Substitutions in a minibinder against an Actinomycetes DUF6314 protein

The starting design was a 65-residue minibinder that paired its first strand with a strand of its target, a DUF6314 domain-containing protein from Actinomycetes. Every structure and binding outcome here was computed, not measured.

Target sequence: MSEEQHGVADFLRGRWRVRRRVVDHRAGQEGAFTGWAVFADDPESGQLAYHEEGEVELGGVRRPATRSLRYAERGADVLDVTFADGREFYRLRLGEGGWSADHWCSPDTYLVAGRITGPDSYTERWRATGPAKDYELLTDYERDGGPEGP

Starting binder sequence: MRLTPAEVRANPDHWTIRLRLPDADGDRRTVDAPVLLHDGPTFVYVEDRETVREVTREEFLELLR

In silico complex, binder last:
């Protein structure tokens, strides 16, 4: 086994085109998001800083939207994912080409499932359920290659 | 409203969305606000440090325009 084995952080690092469906099961409606995401090394913390930005589309109206997370490498196949303020979200453990986890944020449960679909692509599904919510985020990531990235 | 601004930001599904919020005089100002789905057809957003609003989908869509 190579000591230079690239882990899940190395797979994620870089820039991605993002397409997301937002499916609200309570309202019977959908939204969308299109844009970019970057997993960038933060030399001060040693973490990957995740930032996405683009446009959300709801009801035919498009507006700028962003979201940020932090990923801390704990092993070749393990990342601790936190919100931008450092609160714990979930632990990503890569196995058999994917990962799954759950997070309790009272009174809601979030299920997260990721699947690597190629060397330059992966998907992620979030399912949020609780007394006041029942929706899914279905996201396709495609690596934005090359030195001509944004 | 049950949620505080901190609780909205702690939700993993919140997004920061650029909204057009009315002020006291009926003018509109642009704010990048944390937003989440709350009760099916409603949305919750952080209006300021102390205020969280819950609005219908139709009301929320007007904040996007």

Binder T16 and R18 made backbone hydrogen bonds with target T66 and P64. Just before them, binder P12 sat in a largely aromatic patch, while D13 and W15 combined packing with polar contacts. The binder's second helix rested against target L58, G59 and V61. Substitutions were made only in the binder, each time in the best design so far.

Variant 1 combined F60->P and L61->F in the second helix. F60 had grazed target L58, and L61 had packed against target L58 and G59. Introduced into the starting design, the pair produced a large loss in predicted binding. No reliable pose emerged. Proline may have disrupted the helix, or phenylalanine may have fitted poorly.

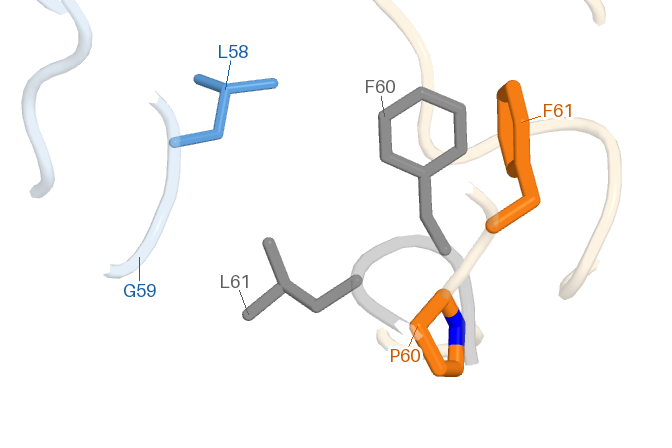
F60->P and L61->F overlaid on the earlier pose near target L58 and G59, with old side chains gray, new ones orange and target residues blue. These views use one predicted model apiece and draw its polar contacts as dashes; the text goes by what most predictions agree on, which may be fewer bonds.

Variant 2 made the loop substitutions N11->Y and P12->L. N11 had hydrogen-bonded to target Y110, and P12 had nestled among target F83, F89, H103, C105 and Y110. Together they shifted modelled binding unfavorably. The binder's placement became uncertain. Proline's compact, rigid ring may suit that patch, although the tyrosine could also have been responsible.

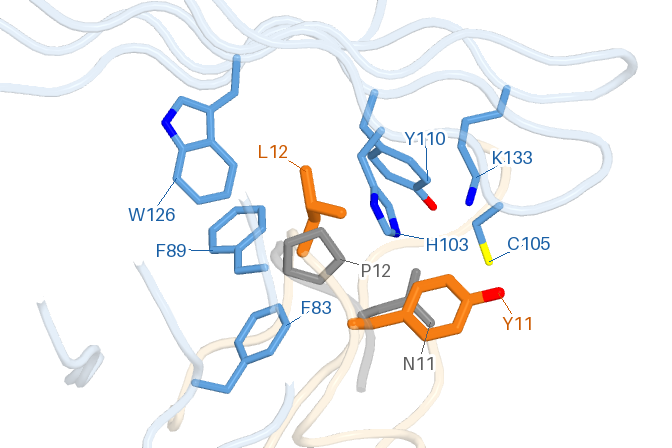
N11->Y and P12->L among target F83, F89, H103, C105 and Y110.

Variant 3 carried R57->M in the second helix, where arginine had packed against and hydrogen-bonded to target Q29. Its predicted affinity came out about even, and it was not kept. Methionine only brushed Q29, and binder G40 lost its backbone hydrogen bond to target A132, suggesting that neither contact contributed much.

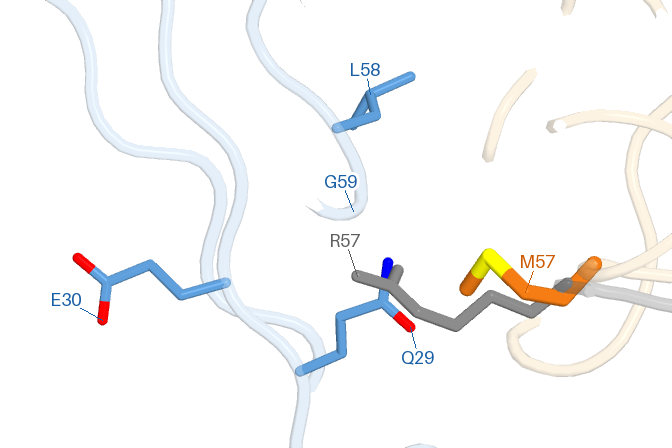
R57->M near target Q29, E30, L58 and G59.

Variant 4 paired L36->M, at a second-strand position without steady target contact, with L61->V, at the helix contact with target L58 and G59. The computed verdict was strongly destabilizing for binding. The complex could not be modelled with confidence. Valine is shorter than leucine and less favorable in helices, a plausible but unisolated cause.

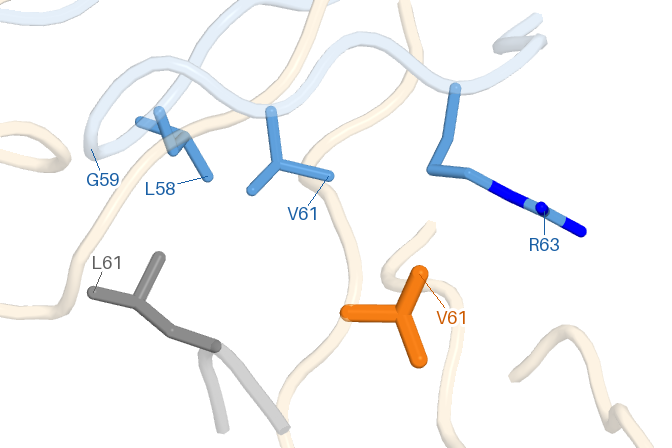
L61->V overlaid on the earlier pose beside target L58, G59, V61 and R63.

Variant 5 combined W15->V in the first strand with L37->H in a loop. W15 had hydrogen-bonded to target E52 and lain against R67 and L137, while L37 had grazed target Y135. The change hurt predicted binding. Valine only skimmed target A65, T66 and R67, whereas histidine gained packing and a hydrogen bond with target D24. That gain probably could not make up for the missing indole ring.

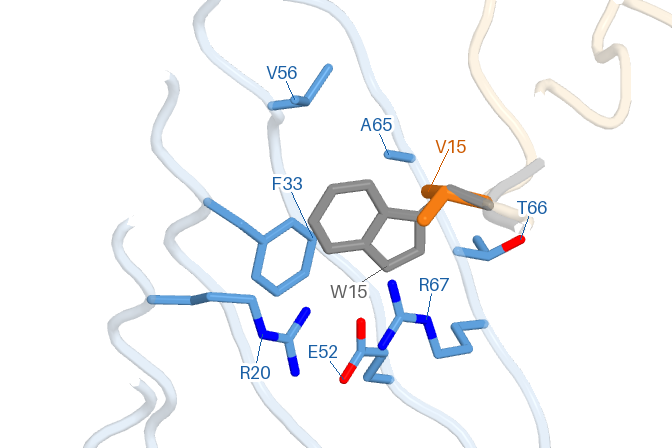
W15->V with target E52, A65, T66, R67 and their neighbors.

Variant 6 placed F60->Y and L61->V in the second helix, where both old residues had met target L58, F60 only lightly. The prediction indicated a major setback, with no dependable pose. L61->V had now fared badly with two different partners, which cast suspicion on the loss of leucine.

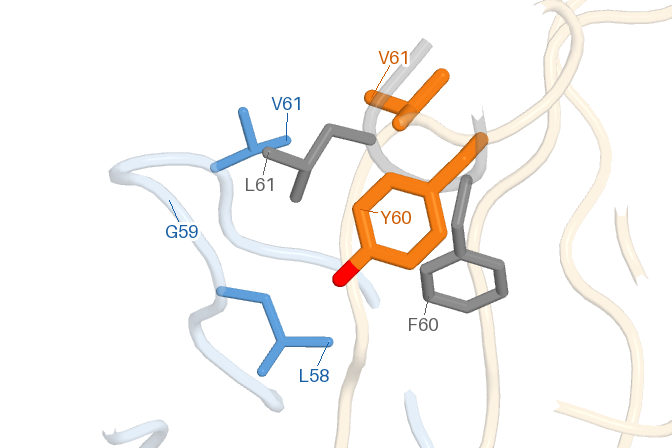
F60->Y and L61->V overlaid on the earlier pose near target L58, G59 and V61.

Variant 7 joined L36->D to L64->F. L36 had no lasting target contact, while L64, in the second helix, had packed against target L58, V61 and R63 and made a backbone hydrogen bond to R63. The pair produced a loss in modelled binding and left the pose unresolved. Aspartate may have unsettled the binder's strand, or the aromatic ring may have crowded the helix contact.

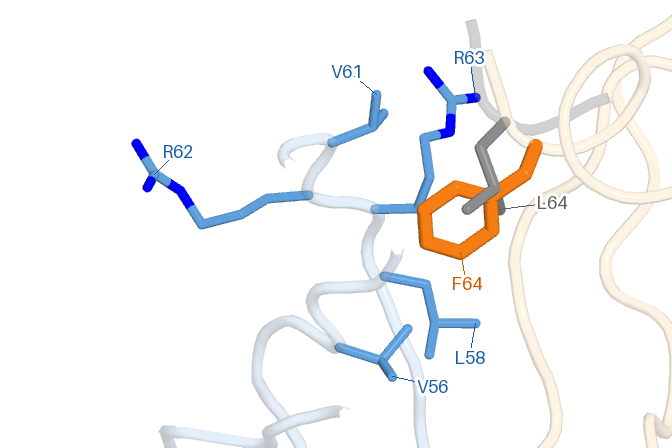
L64->F beside target V56, L58, V61 and R63.

Variant 8 made P41->E at a loop position that had no steady hold on the target. It left predicted binding about where it was and was not kept. Glutamate formed a salt bridge with target R26, and binder A10 and W15 gained packing against target F83 and V56, respectively. A charge pair in a loop may barely repay the cost of shedding water.

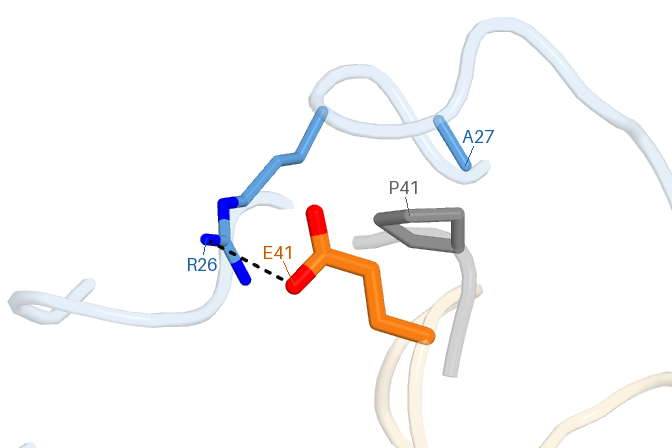
P41->E near target R26 and A27.

Variant 9 carried T30->E in the second strand, where threonine had made no consistent target contact. Its predicted affinity came out ahead, and E30 was carried forward. Glutamate formed a salt bridge with target R63. Binder R20 now packed against R63 too, while binder L64 lost its backbone hydrogen bond to it. The two arginines had already been close, so the added negative charge probably eased their repulsion.

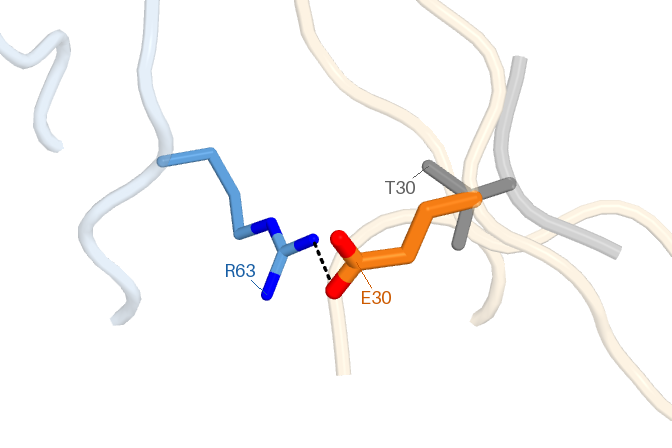
T30->E beside target R63.

Variant 10 made the loop substitution D13->E. Aspartate had packed against and hydrogen-bonded to target Y110 and Y135, formed a salt bridge with K133, and sat near the like-charged D108. The computed verdict was strongly destabilizing for binding. Glutamate kept K133 and Y135 but lost Y110, while binder W15 gained contact with target V22. One extra methylene apparently spoiled the geometry needed to engage both tyrosines.

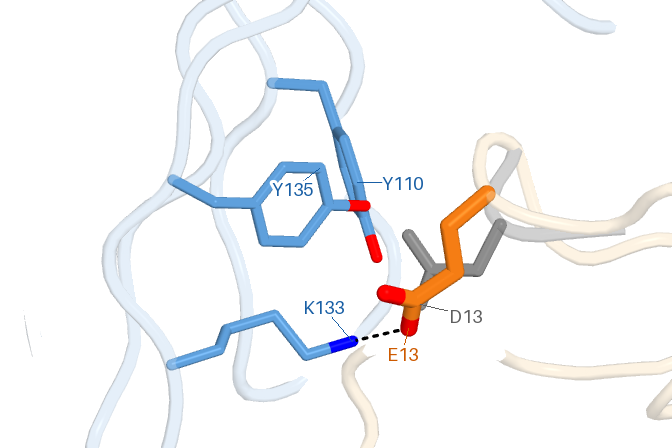
D13->E with target Y110, K133 and Y135.

Variant 11 changed two loops with N11->H and H38->Y. In the best design so far, N11 had only grazed target F83, C105 and Y110, and H38 had rested on target V22 and Y135. The change helped predicted binding, and both substitutions were kept. H11 packed against target C105, Y38 reached target D24 as well as V22 and Y135, and binder H14 gained a backbone hydrogen bond to target R67. Fuller packing at either site could explain the gain.

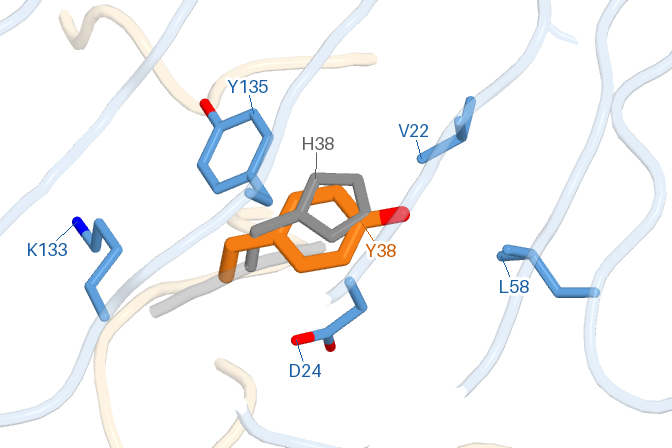
H38->Y near target V22, D24 and Y135.

Variant 12 carried G40->L in a loop, where glycine by then lay in only faint contact with target A132 and K133. The prediction suggested a wash, and glycine stayed. Leucine packed against target R26 and A132, while binder W15 traded target R20, F33 and V56 for E52 and L137. Added contact in this area again seemed to count for little.

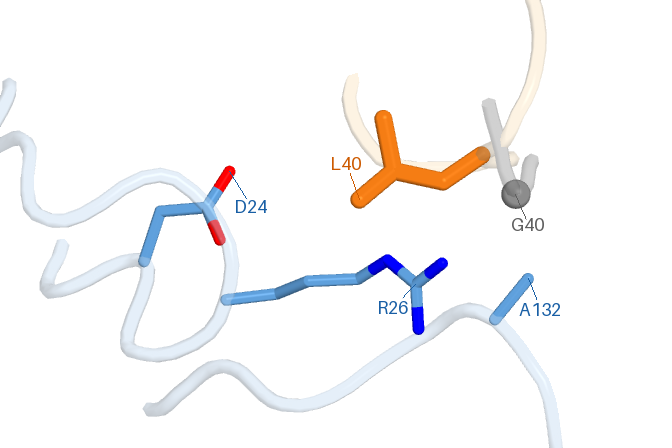
G40->L near target D24, R26 and A132.

Variant 13 combined D27->R in the second strand with P41->E. D27 had no steady target contact, and P41 had just brushed target A132. Introduced into the best design so far, they produced a gain in predicted binding, and both were carried forward. Neither new residue touched the target consistently. Binder W15 made the same trade as in the neutral variant 12, so the contacts did not explain the gain.

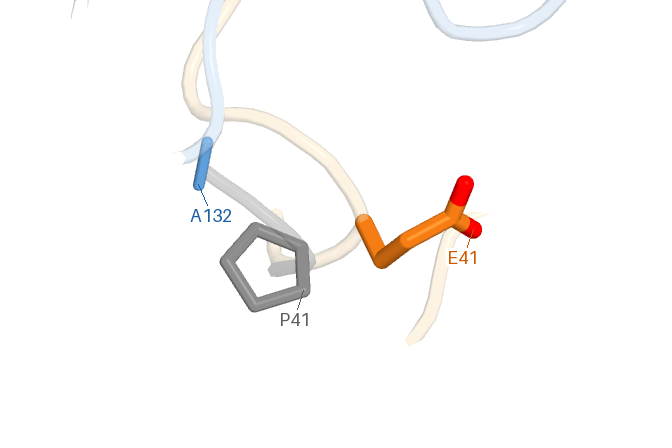
P41->E near target A132.

Variant 14 paired H14->R in the first strand with L64->A. H14 had made a backbone hydrogen bond to target R67, and L64 had leaned on target L58, V61 and R63. The pair shifted modelled binding sharply for the worse. Arginine scarcely met R67, alanine made only a backbone hydrogen bond to R63, and binder Y38 came away from target V22 and Y135. Lost hydrophobic packing was a likely contributor, though neither substitution was tested alone.

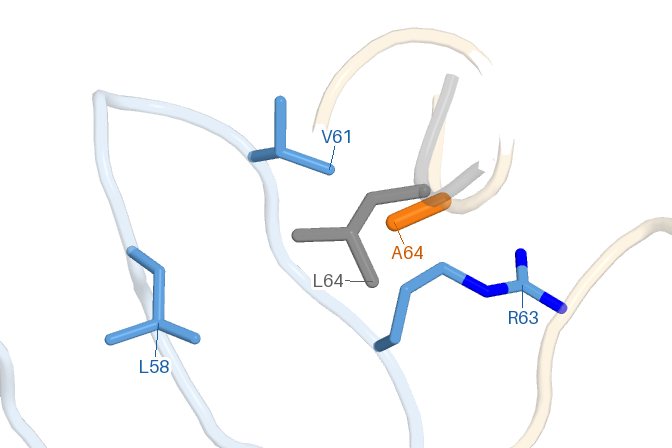
L64->A beside target L58, V61 and R63.

Variant 15 carried Y38->V and L61->A. Y38 had covered target V22 and Y135, and L61 had covered target L58 and G59. Its predicted affinity came out far behind the best design so far. Valine merely grazed target K133, alanine made no steady contact, and binder P12 lost target C105. Both side chains were probably too small for their patches.

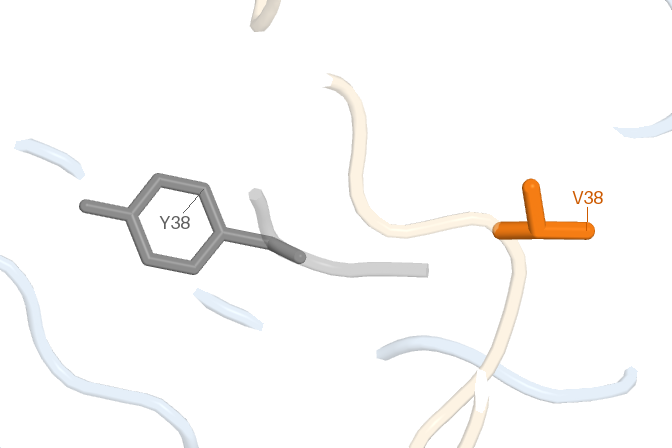
Y38->V, with the earlier binder overlaid on the new pose.

Variant 16 combined W15->P with Y38->F. W15 had engaged target E52, R67 and L137, and Y38 had lain on target V22 and Y135. The computed verdict was destabilizing for binding. Proline only brushed target T66 and R67, and phenylalanine packed against target K133. Binder D13 lost its hydrogen bond to target Y110 and met R67 and W126. Proline's poor fit in strands or the missing tyrosine hydroxyl could have driven this rearrangement.

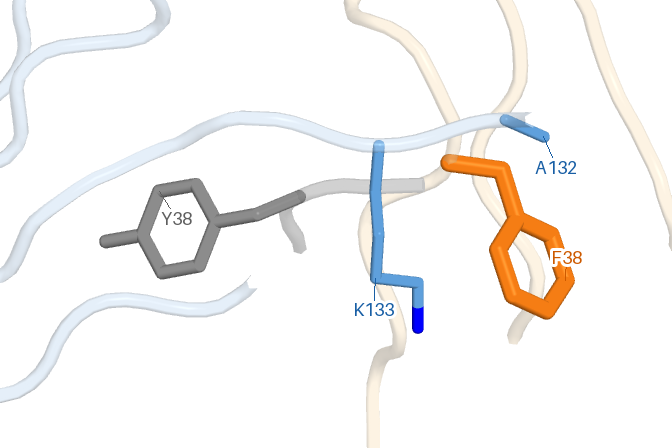
Y38->F near target A132 and K133, with the earlier binder overlaid on the new pose.

Variant 17 made Y38->H alone, returning histidine to the contact with target V22 and Y135. The change badly hurt predicted binding. Histidine only skimmed target A132 and K133, binder A10 lost target F83, and binder P12 and H14 lost their backbone hydrogen bonds to target R67. Histidine had reached V22 and Y135 in an earlier design, but in this background tyrosine appeared necessary to seat the binder.

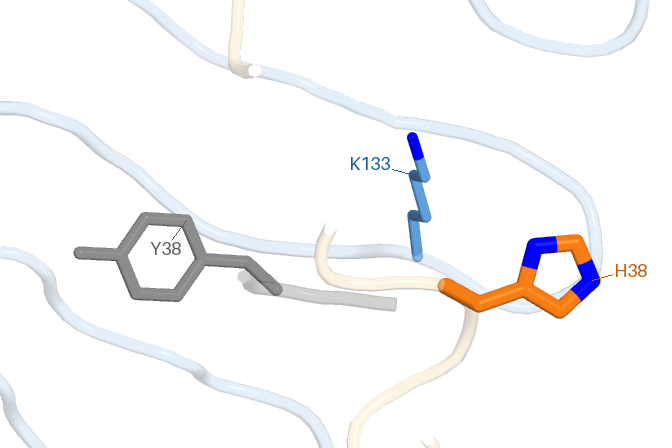
Y38->H near target K133, with the earlier binder overlaid on the new pose.

The best design overall was variant 13, carrying N11->H, D27->R, T30->E, H38->Y and P41->E. Its predicted binding was far better than that of the starting design, and its interface was modelled with confidence.

Final binder sequence: MRLTPAEVRAHPDHWTIRLRLPDADGRRREVDAPVLLYDGETFVYVEDRETVREVTREEFLELLR

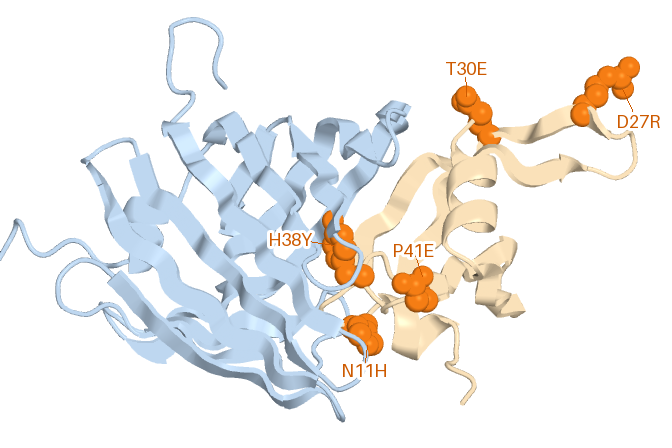
The final complex, with the target pale blue, the binder pale orange and side chains that differ from the start as orange spheres.

The predictions favored a binder that paired a strand with target P64 and T66 and surrounded it with closely fitted side chains. Single substitutions gave the clearest evidence: a short aspartate at binder position 13 for target Y110, K133 and Y135, glutamate at 30 for target R63, and tyrosine at 38 for target V22 and Y135. Paired substitutions suggested keeping proline at 12 in the aromatic patch, tryptophan at 15, and leucines at 61 and 64 against the surface around target L58. The predictions argued against lengthening binder D13, shrinking W15 or Y38, replacing those leucines with smaller or aromatic residues, and putting proline in the contacting strand or helix. Extra contacts near target R26 and A132 brought no clear predicted benefit on their own.